# Side-chain replacements in a nanobody designed against GrpE

The target was protein GrpE from Candidatus Uhrbacteria, possibly a single domain of it.

Target sequence: MTDANDEVVSDGTVNDEGAGSAVNGGRPTLEEQNAEYLAGWKRALADYENLQKRNSEARDDDRRRVRINMAQELLPVVDNFDQAIKFAPTEVPDNLKSWFAGIQHIARQFEEVLKSLGVEPIKAVGEAFNPNIHESGGSKFDESKPEHEVIEELIKGWKLGEIVLRPSKVIVNEK

Starting nanobody, numbered sequentially like the target: QVQLVESGGGLVQPGRSLRLSCAASGYDLSSISTAWYRQAPGKQRELVASIFYTGFINYADSVKGRFTISRDNGKNTVYLQMNSLKPEDTAVYYCNVGSGDYWGQGTQVTVSS

Every structure and outcome below came from a computational prediction, and none from a laboratory measurement.

## 1. F52T+Y102Q

The binder received F52T+Y102Q, and the predicted outcome for binding was a large decline. No reliable binding mode emerged. In CDR2, Phe52 had lain against the target's helical residues Asn80, Gln83, Ala84 and Phe87, whereas Tyr102 in CDR3 had no consistent partner. Threonine was probably too small to cover the same surface.

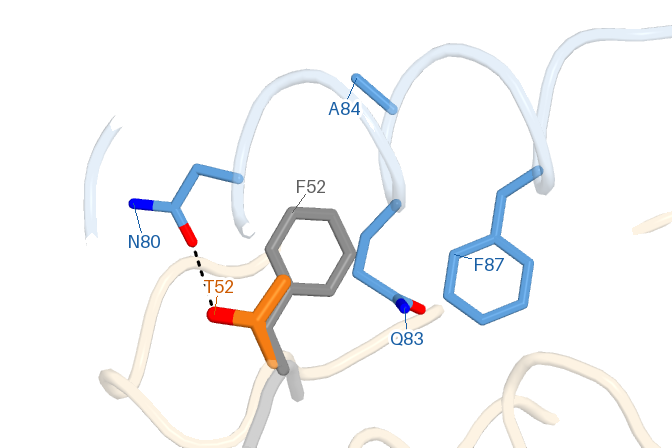
F52T beside target Asn80, Gln83, Ala84 and Phe87, with the old side chain gray, the new one orange and target residues blue. Each close-up shows one of several predicted models, with close polar atoms joined by dashes; the description keeps to bonds found in a majority of the models.

## 2. S33A+Y53S+G98N+S99G

The S33A+Y53S+G98N+S99G mutant was predicted to associate more readily than the starting design, and became the parent sequence. In CDR1, Ala33 gave up serine's hydrogen bond to target Gln83 but packed against Gln83 and Phe87. Ser53 in CDR2 hydrogen-bonded to Gln83 through backbone and side chain, replacing tyrosine's bond to target Asp79. Asn98, at a previously unengaged CDR3 position, bonded to target Lys86 and met Leu154, while Gly99 remained peripheral. Smaller residues may have allowed a closer fit to the helix, though no replacement was tested alone.

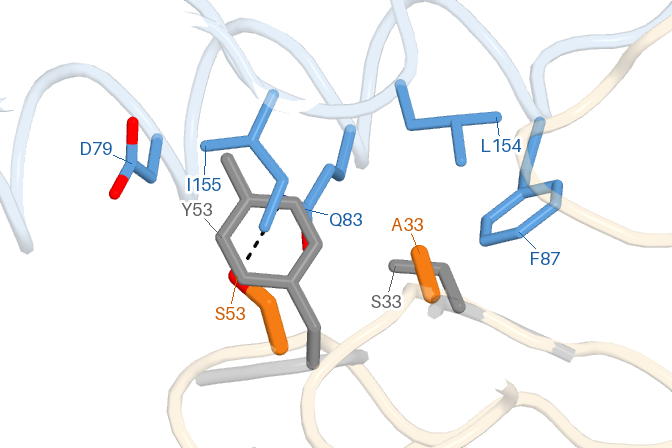
Y53S+S33A with target Asp79, Gln83, Phe87, Leu154 and Ile155.

## 3. G26R+S31Y+S53G

Judged against the parent sequence, G26R+S31Y+S53G diminished predicted binding. Gly26 in CDR1 had formed a backbone hydrogen bond with target Ser139, but arginine merely grazed that loop. Tyr31, like serine, made little contact, and Gly53 kept only the backbone bond to target Gln83. Binder Asn98 also lost its bond to Lys86. The weakened polar network plausibly explained the decline.

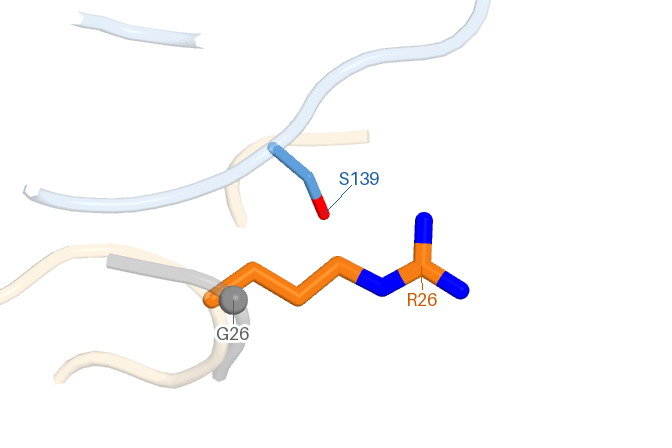
G26R near target Ser139.

## 4. T34V+Y102Q

T34V+Y102Q left the nanobody a stronger binder in the prediction, and both replacements were carried forward. Before and after, binder position 34 in CDR1 only brushed target Phe87, and position 102 only brushed Lys140, so the contacts did not explain the gain. The tolerance of Y102Q here pointed to F52T as the likelier cause of the first mutant's decline.

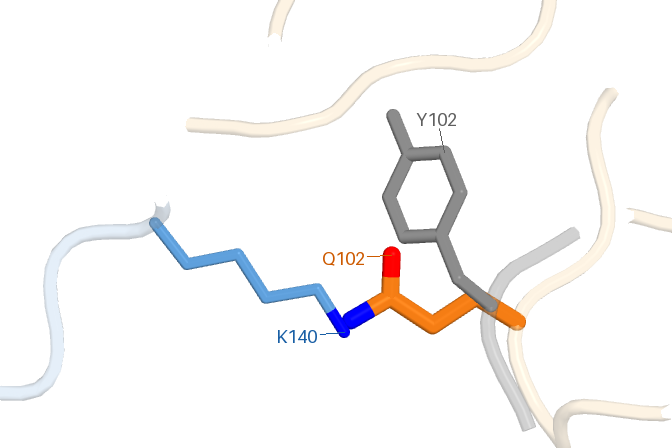
Y102Q near target Lys140.

## 5. Y27F+S31Y+S50P

With Y27F+S31Y+S50P, predicted binding declined. Tyr27 in CDR1 had hydrogen-bonded to target Lys140 and Glu152 while resting on the strand residues Leu154 and Ile171. Phenylalanine, lacking the hydroxyl, lay against Gly138 instead, which suggested that the polar tip helped to position the ring. Tyr31 forfeited the bond that Ser31 made to target Lys169 in this parent, while Pro50 in CDR2 preserved contact with Phe87.

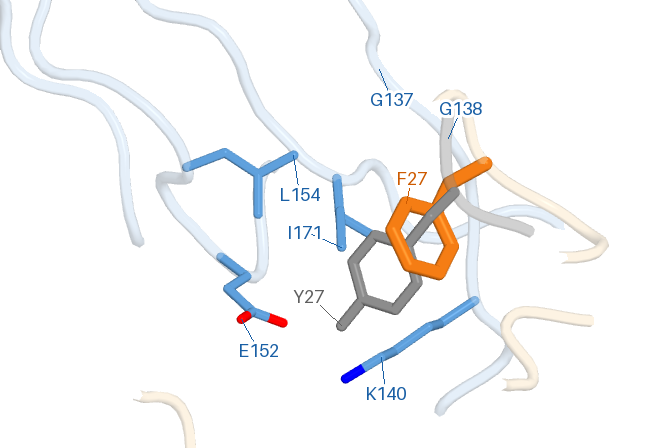
Y27F among target Gly138, Lys140, Glu152, Leu154 and Ile171.

## 6. A33T+F52Y+S53Q

The A33T+F52Y+S53Q mutant was expected to associate far less readily than the parent sequence. Thr33 added a hydrogen bond to target Gln83, and Tyr52 retained phenylalanine's partners, but Gln53 abandoned Gln83 for Asp79. The binder's framework residue Tyr37 lost contact with target Phe87, and Asn98 exchanged its bond to Lys86 for one to the Leu154 backbone. The added bulk may have disturbed the fit along the helix.

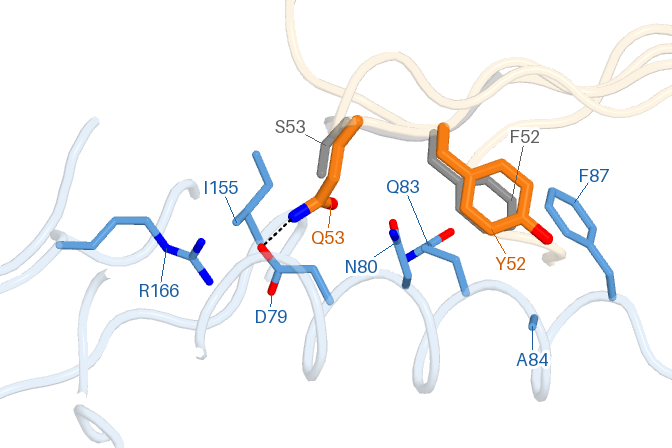
F52Y+S53Q with target Asp79, Asn80, Gln83, Ala84, Phe87 and Ile155.

## 7. F52L+F56L+G99A

Relative to the parent sequence, F52L+F56L+G99A reduced predicted binding. Leu56 in CDR2 packed against target Asn80, and Ala99 against Lys86 and Phe87, where their predecessors had scarcely reached. Leu52, however, no longer met target Ala84. Losing the broad aromatic face may have outweighed the new contacts.

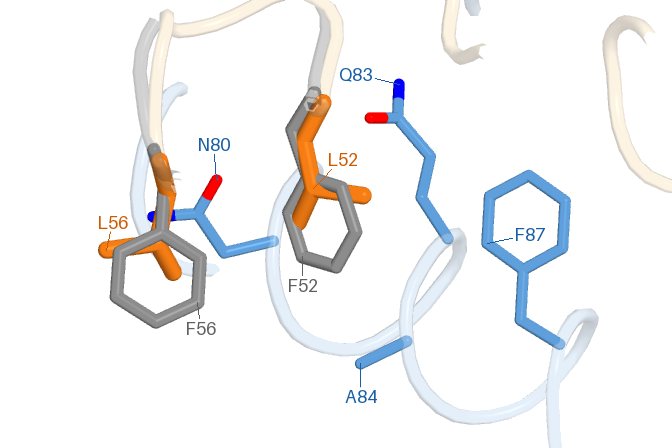
F52L+F56L with target Asn80, Gln83, Ala84 and Phe87.

## 8. S31Q+T54F

S31Q+T54F made the nanobody a much weaker binder in the model. Gln31 failed to reproduce serine's hydrogen bond to target Lys169. Thr54 in CDR2 had bonded to target Asn80 and packed against Pro76, whereas phenylalanine only leaned on Asn80, with which binder Phe52 lost contact. Both sites appeared better suited to short, hydroxyl-bearing side chains.

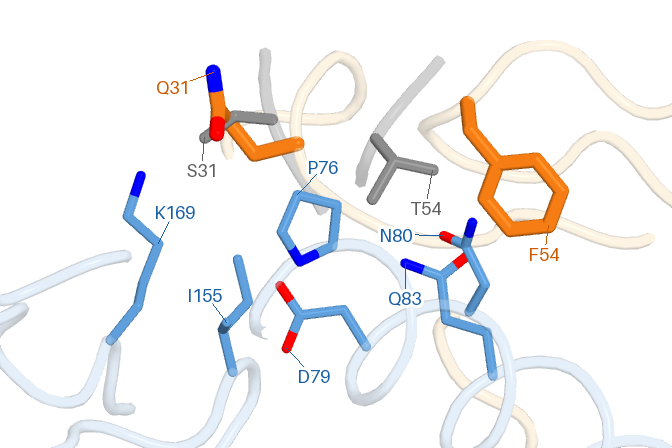
T54F+S31Q with target Pro76, Asn80, Gln83, Ile155 and Lys169.

## 9. S30Y+N96K+N98L

The replacements S30Y+N96K+N98L brought a steep fall in predicted binding. Tyr30 in CDR1 gained a backbone hydrogen bond to target Lys169, while Lys96 in CDR3 lost a marginal contact with Phe87. Asn98 had linked target Lys86 to the Glu153 backbone through hydrogen bonds, which leucine's nonpolar side chain could not form; it settled against the helix instead. Binder Asp101 also came close to target Glu152, a potentially repulsive pairing.

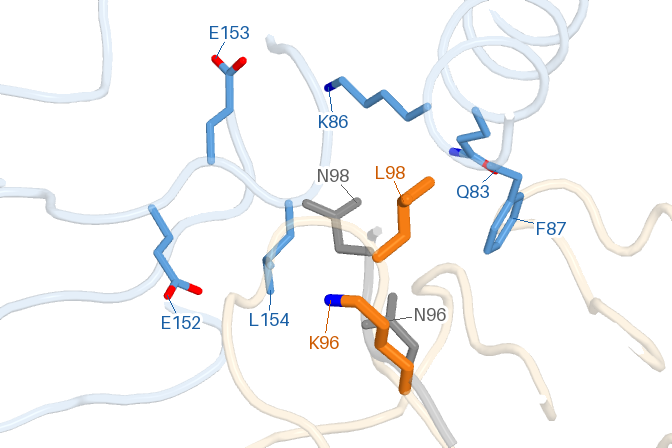
N98L+N96K with target Gln83, Lys86, Phe87, Glu153 and Leu154.

## 10. F56L+G100N+Q102E

The F56L+G100N+Q102E mutant was computed to associate more readily than the parent sequence, which it replaced. Leu56 again packed against target Asn80. In CDR3, Asn100 hydrogen-bonded to target Glu152, where glycine had made no stable contact, and Glu102 turned a glancing approach to Lys140 into a salt bridge. These partners suited the target's charged residues, although their contributions could not be separated. F56L now seemed an unlikely cause of the seventh mutant's decline.

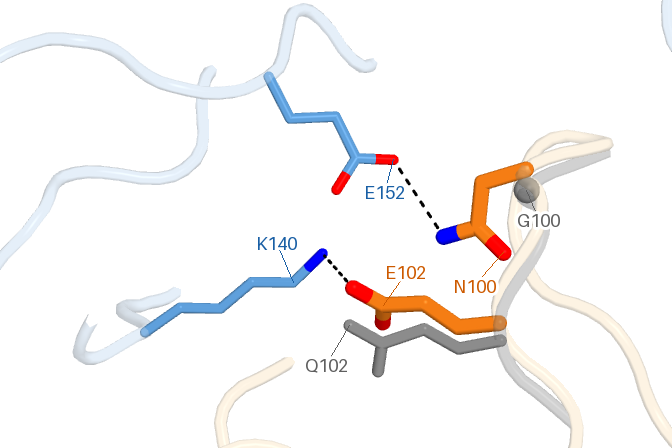
Q102E+G100N with target Lys140 and Glu152.

## 11. G26P+D28Y+S31T+S50G

Compared with the parent sequence, G26P+D28Y+S31T+S50G greatly diminished predicted binding, and the complex could not be modelled with confidence. Binder Gly26 and Asp28 had paired, backbone to backbone, with target Ser139 and Gly137; Ser31 had bonded to Lys169, and Ser50 had packed against Phe87. Proline restricts the backbone and lacks an amide hydrogen, so it may have disrupted the pairing with the loop.

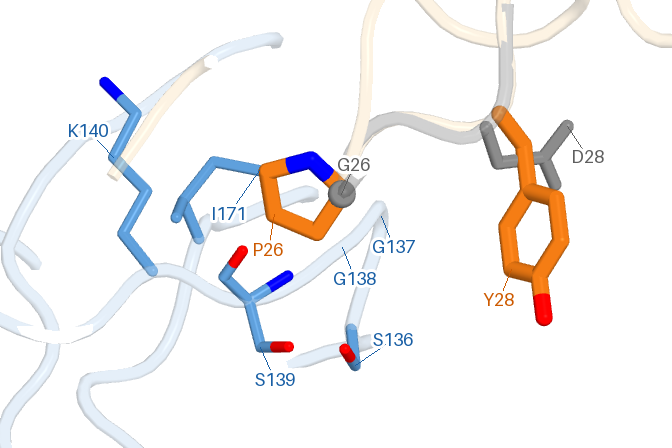
G26P+D28Y, superimposed on the parent's pose, beside target Gly137, Gly138, Ser139 and Lys140.

## 12. Y27D+A33S

Y27D+A33S left a far weaker predicted binder, with no dependable placement on the target. Aspartate removed the ring that had rested on target Lys140, Glu152, Leu154 and Ile171, and would have brought negative charge near Glu152. Ser33 restored the starting residue, which had been accommodated beside target Gln83 and Phe87, making Y27D the more probable cause.

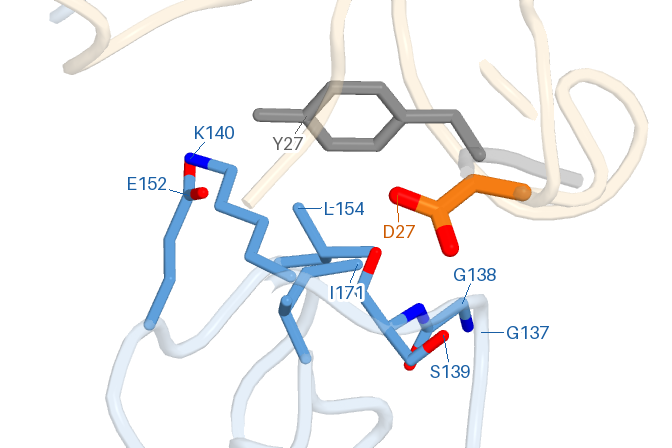
Y27D, superimposed on the parent's pose, among target Lys140, Glu152, Leu154 and Ile171.

## 13. F52Y+N98D+G99A

When F52Y+N98D+G99A was introduced, predicted binding declined. Tyr52 kept the same helical partners, and Ala99 gained backbone hydrogen bonds to target Lys86 and Thr90. Asp98, however, left target Glu153 and Leu154 to lie against Lys86, perhaps because its charge suited the acidic strand poorly. Binder Tyr27 also lost its bonds to Lys140 and Glu152, which a new salt bridge from Asp28 to target Lys169 apparently did not offset.

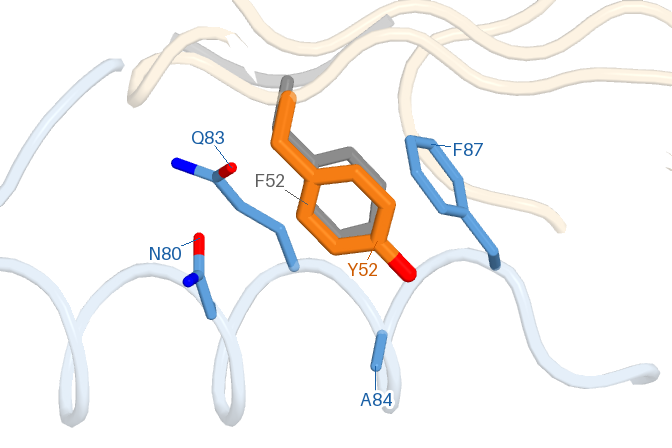
F52Y with target Asn80, Gln83, Ala84 and Phe87.

## 14. I32K+A33I+S53A

The I32K+A33I+S53A mutant was predicted to associate much less readily than the parent sequence, and its position on the target was uncertain. Lysine introduced charge where Ile32 in CDR1 had packed against target Leu154. Isoleucine added bulk where Ala33 had fitted against Gln83 and Phe87, and Ala53 lacked the hydroxyl that had bonded to Gln83. Any of these could have been responsible.

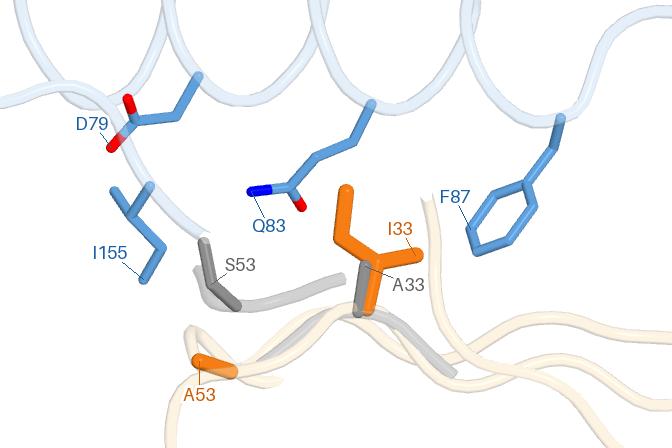
A33I+S53A, superimposed on the parent's pose, with target Asp79, Gln83, Phe87 and Ile155.

## 15. S31Y+L56N+N98K+G99I

Set against the parent sequence, S31Y+L56N+N98K+G99I sharply lowered predicted binding and yielded no trustworthy complex. The replacements removed the side chains that had engaged target Lys169, Asn80 and the Glu153 backbone. Lys98 might also have been repelled by target Lys86, and Ile99 might have crowded the helix near Phe87.

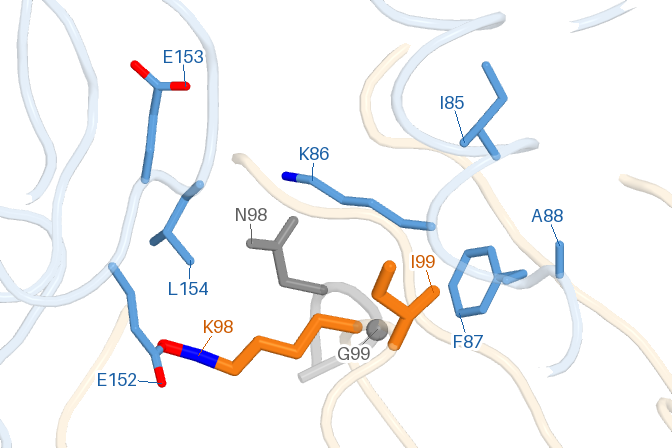
N98K+G99I with target Lys86, Phe87, Glu153 and Leu154.

## 16. Y27M+V34W+S50M+T54S

Y27M+V34W+S50M+T54S produced a much weaker binder in the prediction. Of tyrosine's partners on the target, Met27 retained only Ile171. Trp34 remained marginal, and Ser54 kept the bond to target Asn80 but lost the packing against Pro76. Met50 lay against target Gln83 and Phe87, possibly displacing binder Phe52, which no longer reached Phe87. Binder Asn100 also lost its bond to Glu152.

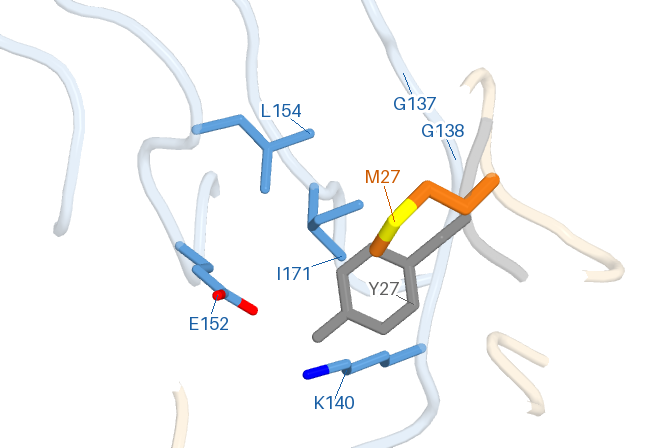
Y27M among target Lys140, Glu152, Leu154 and Ile171.

## 17. The final design and the target's preferences

The tenth mutant was the best overall. It differed from the starting design by S33A+T34V+Y53S+F56L+G98N+S99G+G100N+Y102E, had a confidently modelled interface and was predicted to bind far better.

Final sequence: QVQLVESGGGLVQPGRSLRLSCAASGYDLSSIAVAWYRQAPGKQRELVASIFSTGLINYADSVKGRFTISRDNGKNTVYLQMNSLKPEDTAVYYCNVNGNDEWGQGTQVTVSS

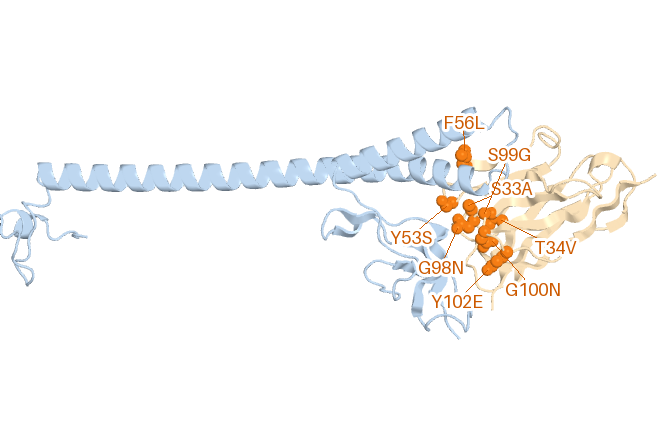
The final complex, with the target pale blue, the binder pale orange and side chains differing from the start as orange spheres.

Because replacements were always combined, the preferences at individual positions remained inferences. Along the target's helix, the predictions favored binder Phe52 spread over Asn80, Gln83, Ala84 and Phe87, surrounded by compact residues: Ala33 and Ser50 against Phe87, Ser53 bonding to Gln83, and Thr54 bonding to Asn80.

On the target's strands and loop, they favored binder Tyr27, whose ring covered Leu154 and Ile171 while its hydroxyl engaged Lys140 and Glu152. Nearby, Gly26 and Asp28 paired with the loop backbone, the short, polar Ser31 reached Lys169, and the hydrophobic Ile32 met Leu154. In CDR3, the favored partners were neutral amides at positions 98 and 100 for the target's Glu153 backbone and Glu152, and an acid at 102 for Lys140.

The predictions argued against replacing Tyr27 or Phe52, even conservatively, against enlarging binder residues 26, 31, 33, 50, 54 or 99, and against a charged or purely hydrophobic side chain at position 98.